Our starting design is a 77-residue minibinder that lays its third and fourth helices against a TIGR04076 family protein from unclassified Candidatus Bathyarchaeota.

The target: MPSYRVKVTVQKKVDPAYIFDGKVPDQPGKTHPYPVCPIDEKSVWIVEKDGKMPAGFCSWAWRDLYKDLAVLRFGGGFEDWVKPPYMYTSCSDGIRPVSFKLEVLRD

The starting binder: GPHERAVRRLQRHVESGAPIDEVEAFANRIADRVRDLPYANRIKALLKALVHFVDHGLPDNTALAFDGLFFYVRLID

Co-folded model of the target and the binder:
């Protein structure tokens, strides 16, 4: 059985302008460059012990985060990289990435 | 490398429908073999996750746990 729930929050929505030095690619089928990811930066998600993707979470990011979430849910840690109870990771979007903060909930 | 090969052998056992006791015993042997290597606690947690997902018939979760296991064992091989 998994031992922990994990709280997921947005650490930073990275502006494509930073990545591309202002020369952001146009979004296909649009007349404008890619904007930041539309995710609400104030969102909070709880990954329960059943391990299901929380409502409203991004399916792309879910796959990217899954191995780190599994490590935390099943009692592992990242203390060689970051101070417990935290881990930081990101989705794999190379244009408008989102950095997430993962926090193990010890209840 | 040897640790990747061990995880691949575990994967074949799971895919062949091996009894959960054998899957867990194999997983525990891998965890023991890597216990003093980098990322050991993550590999152990992912092996626990894998056994849990196999035991509960969760093939998508099982596949993702294997992805995580291969990621870390390739780093220590």
């Amino acid at each position: 059985m998994p031992s922990y729930r994990v709280k997921v929050t947005v650490q930073k929505k990275v502006d494509p302008a930073y990545i591309f030095d202002g020369k952001v690619p146009d979004q296909p089928g649009k007349t404008h460059p890619y904007p930041v990811c539309p995710i609400d930066e104030k969102s909070v998600w709880i990954v329960e012990k059943d391990g299901k993707m929380p409502a409203g979470f991004c399916s792309w990011a879910w796959r990217d985060l899954y191995k780190d979430l599994a490590v935390l849910r099943f009692g592992g840690g990242f203390e060689d990289w970051v101070k417990p109870p935290y881990m930081y990771t990101s989705c794999s979007d190379g244009i408008r990435p989102v950095s997430f903060k993962l926090e193990v909930l010890r209840d | 490398g040897p640790h990747e090969r061990a995880v691949r052998r575990l994967q074949r056992h799971v895919e062949s429908g091996a009894p959960i006791d054998e899957v867990e015993a194999f997983a525990n042997r891998i965890a023991d073999r890597v216990r003093d290597l980098p990322y050991a606690n993550r590999i152990k947690a992912l092996l626990k996750a894998l056994v849990h997902f196999v035991d509960h018939g969760l093939p998508d979760n099982t596949a993702l746990a294997f992805d995580g296991l291969f990621f870390y064992v390739r780093l220590i091989d």

Every structure and outcome here comes from computation, and none has been confirmed by experiment.

Along binder helix 3, Ala45, Leu46, Ala49 and Phe53 cover a hydrophobic patch formed by the target's Tyr66, Val71 and Phe74, while binder Arg42 reaches a target loop and pairs with Asp80. From helix 4, Asn61 and Leu64 meet target Tyr66, and Asp67 forms a salt bridge with target Arg63. We compare each variant with the best design so far, which we call the working design.

We begin with D60E, which is expected to leave the complex with the target about as strong as before. This helix 4 position makes no steady contact as either aspartate or glutamate, so the extra length apparently has nothing to act on. We keep Asp60.

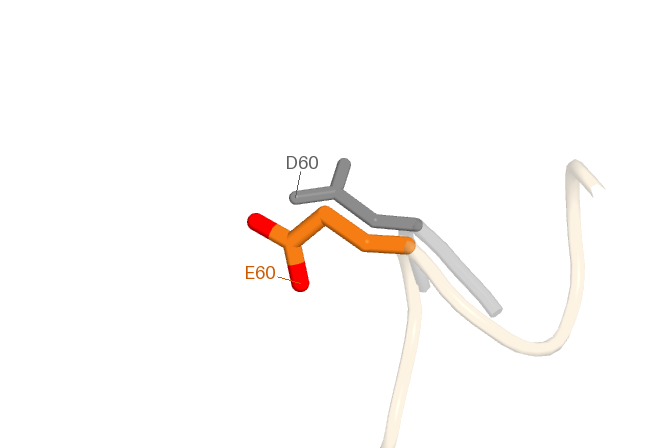
D60E, with the old side chain in gray and the new in orange; target residues, blue in other close-ups, are too distant to be drawn. In every panel, a dashed line is a polar contact in that particular model; a bond that most other predictions lack is treated as absent in the text.

According to the prediction, Y39F makes the binder hardly better or worse at holding the target. Either ring, sitting in a binder loop, rests against target Trp81, which suggests that the tyrosine hydroxyl adds little. Tyr39 stays.

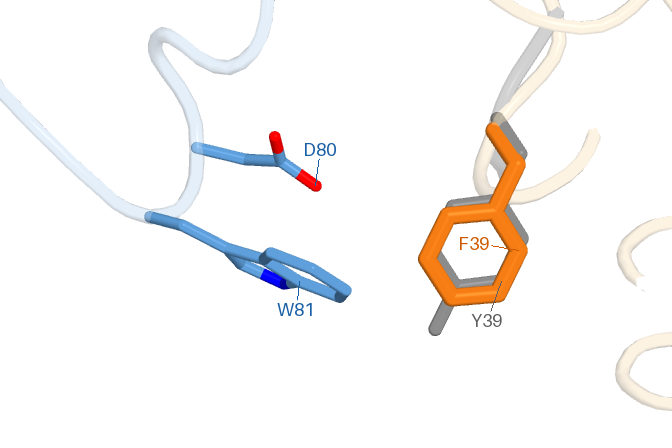
Y39F beside target Asp80 and Trp81.

The R42P/L47N/P59R variant is predicted to leave this binder better able to bind the target. In helix 3, Pro42 still touches target Val71 and Phe78, but gives up arginine's salt bridge to Asp80, hydrogen bond to the Gly77 backbone and contact with Trp81. Binder positions 47 and 59 have no steady contact before or after.

Elsewhere, binder Asn41 picks up the bond to target Gly77 and binder Tyr72 gains a hydrogen bond to target Asp68, while binder Ala45 leaves target Phe74. The new bonds may offset the losses, but we cannot credit any single change. All three enter the working design.

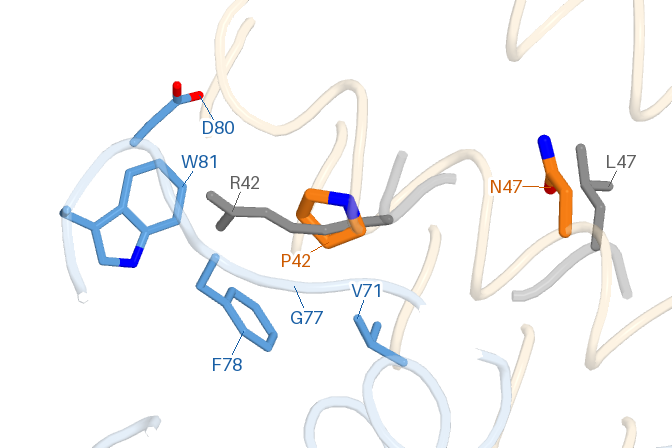
R42P and L47N, with target Val71, Gly77, Phe78, Asp80 and Trp81.

Here's the takeaway for Y72V: predicted binding deteriorates sharply. From helix 4, Tyr72 lies against target Lys67, Val71 and Phe78 and hydrogen-bonds to Asp68. With valine, the binder can no longer be placed reliably, plausibly because this short side chain has neither the reach nor the hydroxyl. We keep the tyrosine.

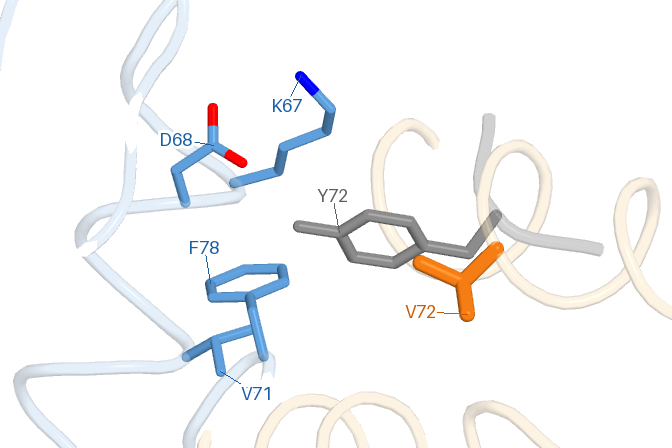
Y72V among target Lys67, Asp68, Val71 and Phe78.

At the same position, Y72K is expected to weaken the complex greatly. Lysine is long and could in principle pair with target Asp68, yet no convincing bound arrangement emerges. Together with the valine result, this suggests that the site favors tyrosine's broad ring with its polar tip. Tyr72 stays again.

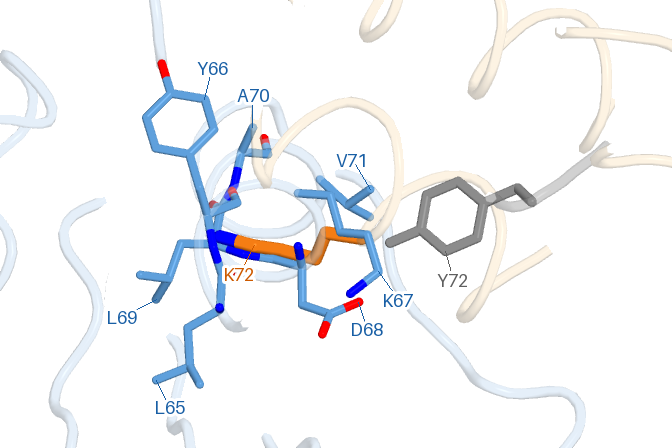
Y72K laid onto the working design's pose, with target residues Leu65 through Val71.

According to the prediction, D67Y makes the binder far worse at holding the target. The change removes the charge that links helix 4 to target Arg63, and the binder's placement becomes uncertain. The lost salt bridge is a likely cause, although the ring's bulk could also matter. We retain Asp67.

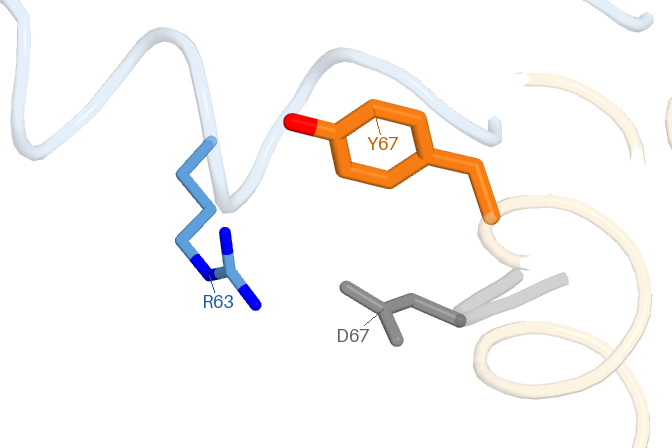
D67Y superimposed on the working design's pose, beside target Arg63.

The F53D variant is predicted to be better able to bind the target. Phe53, in helix 3, lies against target Tyr66 and Phe74. Aspartate instead hydrogen-bonds to that tyrosine and forms a salt bridge with target Arg73, so this edge of the patch seems to welcome a polar partner.

Binder Ala45 and Lys48 also gain contact with target Phe74, and binder Ala49 with target Ala70. Meanwhile binder Tyr39 eases off target Trp81, and binder Asn41 loses its packing against target Gly77 and its bond to Glu79. We carry F53D forward.

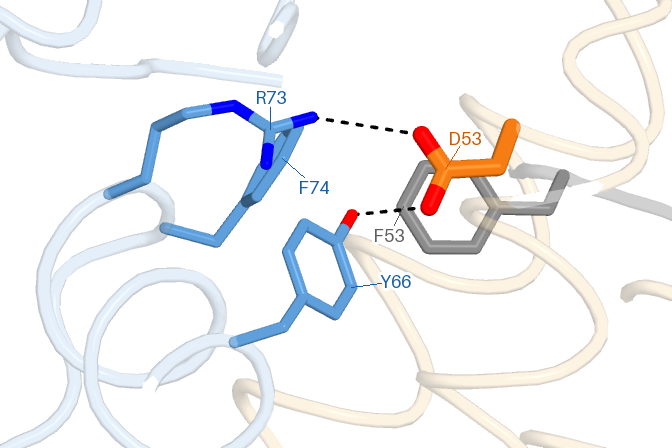
F53D with target Tyr66, Arg73 and Phe74.

The takeaway for Y39W/L46F/Y72L is that modelled binding falls steeply. Binder Tyr39 and Leu46 only graze the target, whereas Trp39 presses against target Phe78 and Trp81, and Phe46 against target Tyr66, Lys67, Ala70 and Val71. Binder Leu72, however, loses the bond to target Asp68 and makes no steady contact. More contact need not mean a better fit: crowding or the missing bond could be responsible, and we cannot separate them. None of these changes is kept.

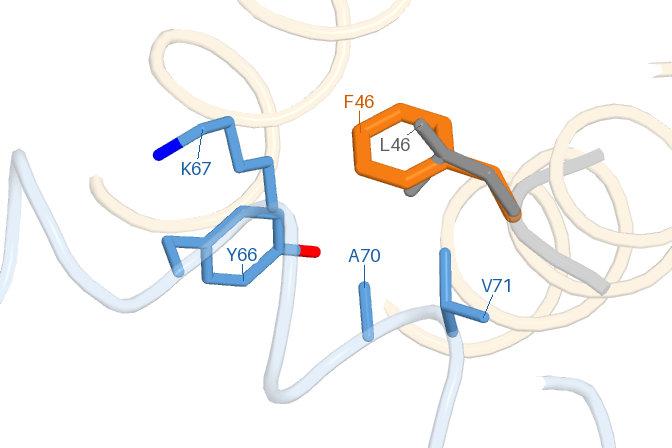
L46F against target Tyr66, Lys67, Ala70 and Val71.

Next, N41Q/N61K/Y72L is expected to weaken the complex. Binder Gln41 keeps the backbone bond to target Gly77 and adds one to Gly75. Binder Lys61 still touches target Tyr66 but loses asparagine's bond to the Gly51 backbone, and binder Leu72 trades the bond to target Asp68 for a brush with Phe78. The salt bridge from binder Asp53 to target Arg73 also disappears. The polar losses may together outweigh the gains, and the working design stands.

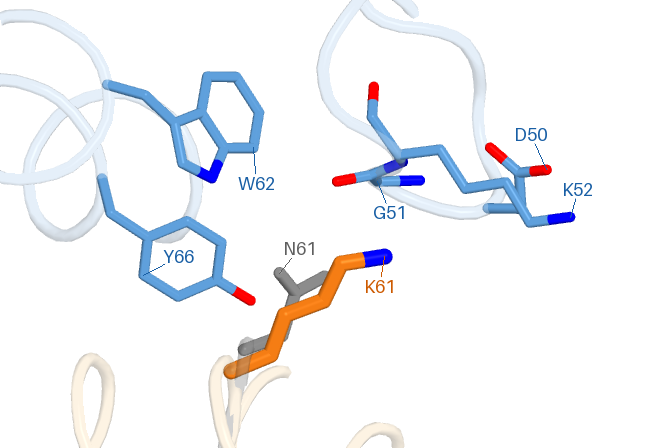
N61K with target Asp50, Gly51, Lys52, Trp62 and Tyr66.

According to the prediction, A45V makes the binder worse at holding the target. Valine keeps alanine's contacts with target Val71 and Phe74 and adds Gly76. Some contacts appear elsewhere, but farther along helix 3, Lys48, Ala49 and His52 lose their hold on target Phe74, Ala70 and Asp50, respectively. The branched side chain probably nudges the helix out of its seat. We keep Ala45.

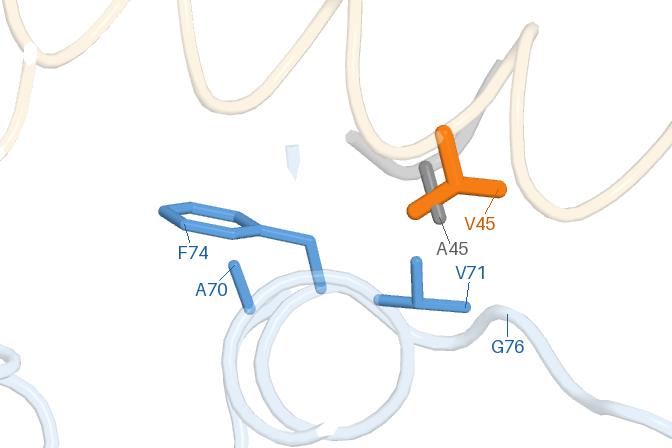
A45V facing target Ala70, Val71, Phe74 and Gly76.

The A65M variant is predicted to leave this binder much less able to bind the target. Ala65, in helix 4, only brushes target Tyr66, while methionine leans fully on it. Binder Leu46 gains contact with target Val71, and binder Ala49 loses target Ala70. These small shifts don't explain so large a drop, though methionine may be too long for the space. The change is dropped.

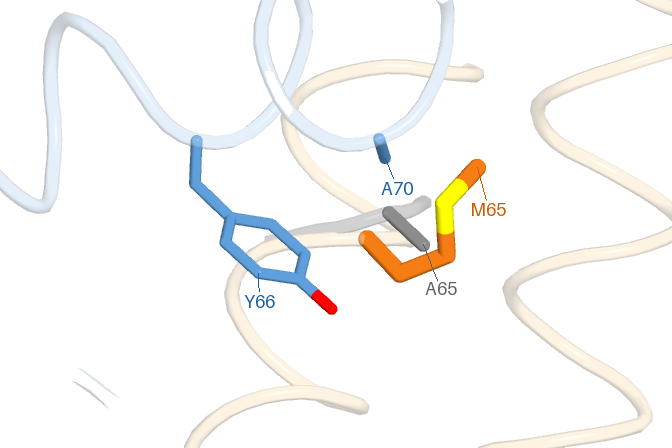
A65M beside target Tyr66 and Ala70.

Here's the takeaway for N41L/K48L/D53K: computed binding deteriorates severely. In the working design's helix 3, Asn41 bonds to the target's Gly77 backbone, Lys48 touches target Met1 and Phe74, and Asp53 engages target Tyr66 and Arg73. The variant has no dependable pose. A lysine facing that arginine could well be repelled, but the other changes may share the blame. We keep none of them.

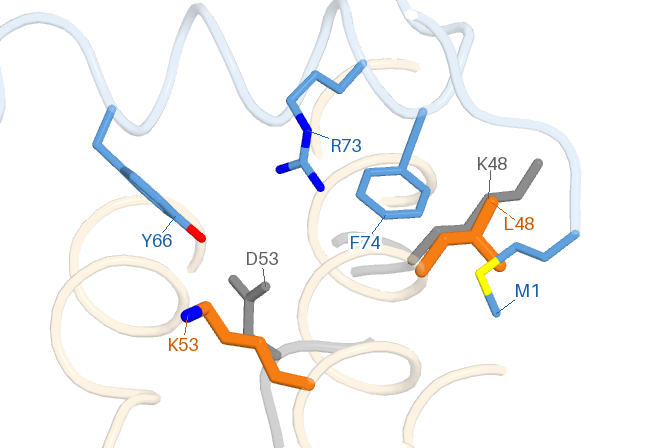
K48L and D53K with target Met1, Tyr66, Arg73 and Phe74.

Now P42R, which is expected to strengthen the complex greatly. Proline at this stage rests only on target Val71. The restored arginine lies along target Val71 and Phe78, hydrogen-bonds to the Gly77 backbone and pairs with Asp80, apparently using both its hydrocarbon stem and its charged tip. Binder Leu46 also settles onto target Lys67 and Val71, and binder Leu58 onto target Lys52.

We adopt the change. The earlier R42P/L47N/P59R variant may therefore have improved despite its proline, although F53D has altered the context since then.

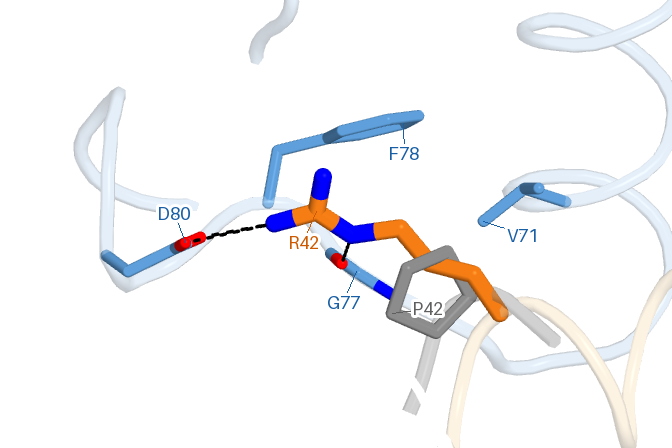
P42R with target Val71, Gly77, Phe78 and Asp80.

According to the prediction, V23I leaves the binder about as good at holding the target. The position is in helix 2, where neither side chain makes lasting contact with the target. The working design is unchanged.

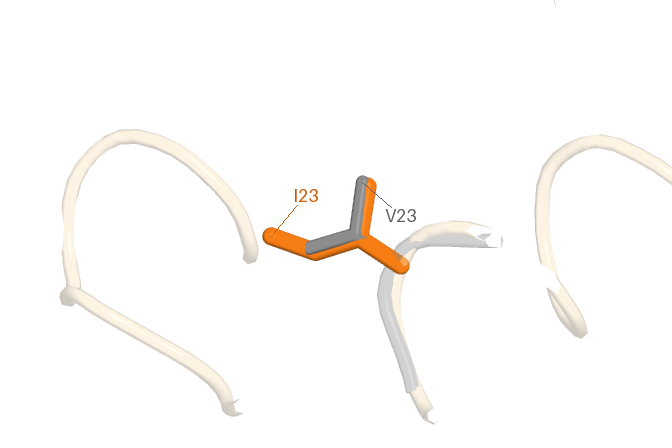
V23I, with no target residue near enough to be drawn.

The V23I/L64A/A65V variant is predicted to be better able to bind the target. In helix 4, Ala64 gives up leucine's contact with target Arg63 but stays on Tyr66, and Val65 turns a glancing touch of that tyrosine into real packing. Binder Asp53 also closes in on the ring, while binder Leu58 and Phe71 leave target Lys52 and Lys67, respectively.

Since V23I alone makes little difference, the gain probably comes from helix 4, though we cannot divide it between the neighbors. Compact valine may fit where the longer methionine does not, perhaps helped by the smaller residue next door. All three changes go forward.

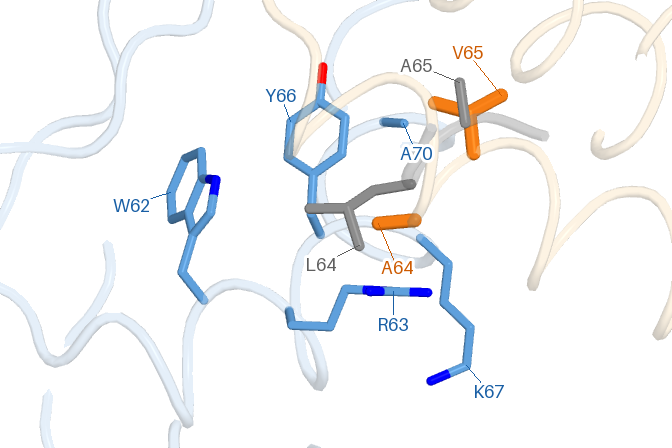
L64A and A65V with target Trp62, Arg63, Tyr66, Lys67 and Ala70.

For A49F, the takeaway is a large fall in predicted binding. Ala49 tucks helix 3 against target Ala70 and Phe74, and with phenylalanine no trustworthy pose is found. There is probably no room for a ring where the helices come so close. Ala49 stays.

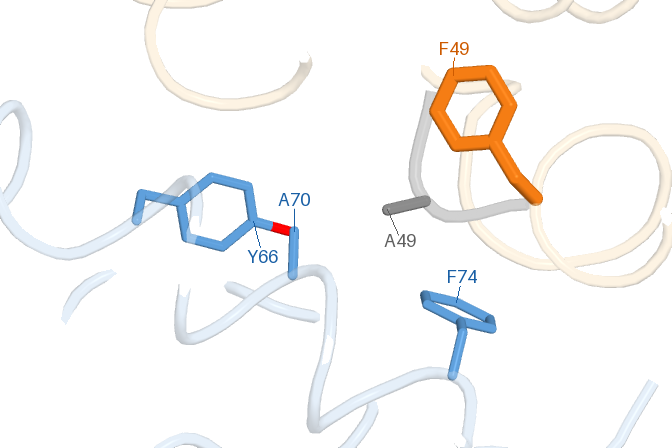
A49F laid onto the working design's pose, with target Tyr66, Ala70 and Phe74.

A63M is expected to leave the strength of the complex essentially unchanged. In helix 4, alanine scarcely reaches target Arg63, while methionine lies against it. That added contact seems to be worth little, and we keep the alanine.

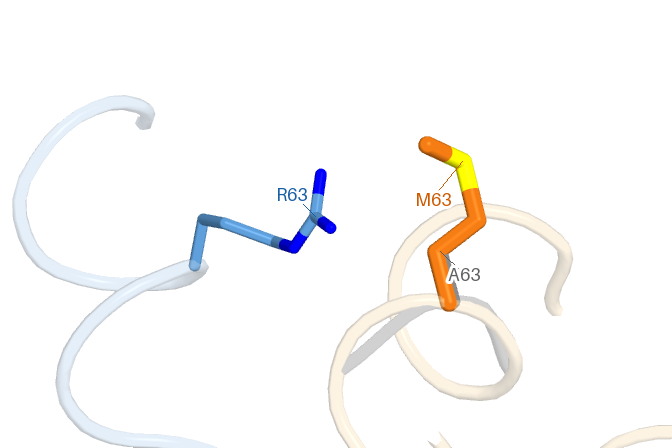
A63M beside target Arg63.

According to the prediction, D53I makes the binder far worse at holding the target. Isoleucine can supply neither the hydrogen bond to target Tyr66 nor the salt bridge to Arg73, and the binder's position becomes unclear. Hydrophobicity alone is an incomplete explanation, because earlier designs sit on the target with phenylalanine here. Perhaps a flat ring can compensate against the target's aromatics in a way that branched isoleucine cannot. We keep Asp53.

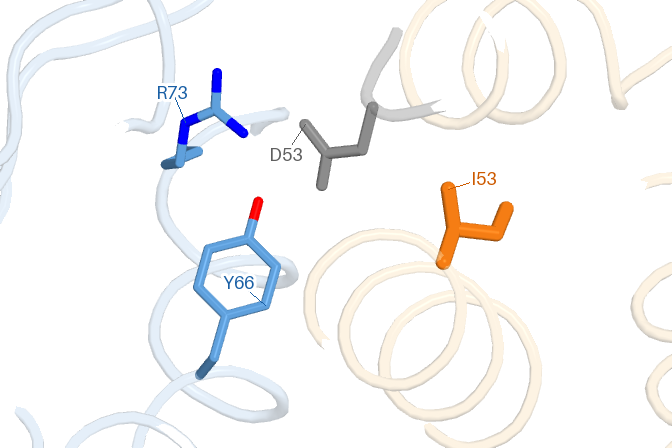
D53I superimposed on the working design's pose, with target Tyr66 and Arg73.

The best design overall is thus the starting binder with V23I/L47N/F53D/P59R/L64A/A65V. Its interface is modelled with confidence, and it is predicted to bind far better than the start.

Its sequence: GPHERAVRRLQRHVESGAPIDEIEAFANRIADRVRDLPYANRIKALNKALVHDVDHGLRDNTAAVFDGLFFYVRLID

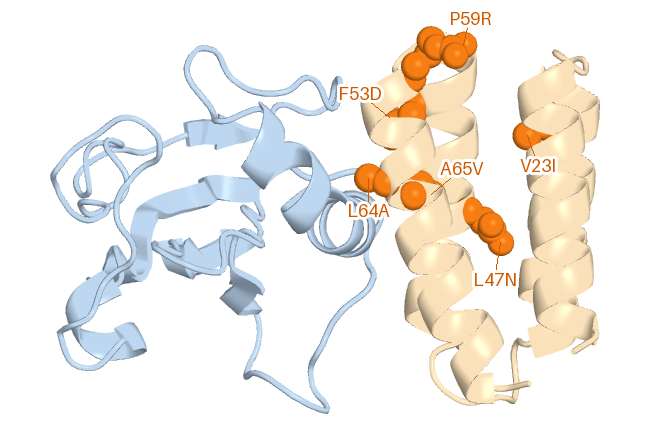
The whole final complex, with the target in pale blue, the binder in pale orange and the side chains that differ from the start as orange spheres.

So what does this target want from a binder? The predictions favor close packing over its Tyr66, Ala70, Val71 and Phe74, with matched charges around the edge. On binder helix 3, that means arginine at 42 for target Asp80 and its loop, aspartate at 53 for target Tyr66 and Arg73, and alanines at 45 and 49, with Leu46, Lys48 and His52 packing alongside.

On helix 4, they favor aspartate at 67 for target Arg63, a hydrogen-bonding asparagine at 61 for target Gly51 and Trp62, and the compact pair Ala64 and Val65 against target Tyr66. They also favor keeping binder Tyr72: it is not among the final design's steady contacts, but every variant replacing it fares worse.

They disfavor added bulk at binder positions 45 and 49, a long side chain at 65, and loss of the aspartates at 53 and 67. On this surface, a side chain that merely touches more of the target is no guarantee of better predicted binding.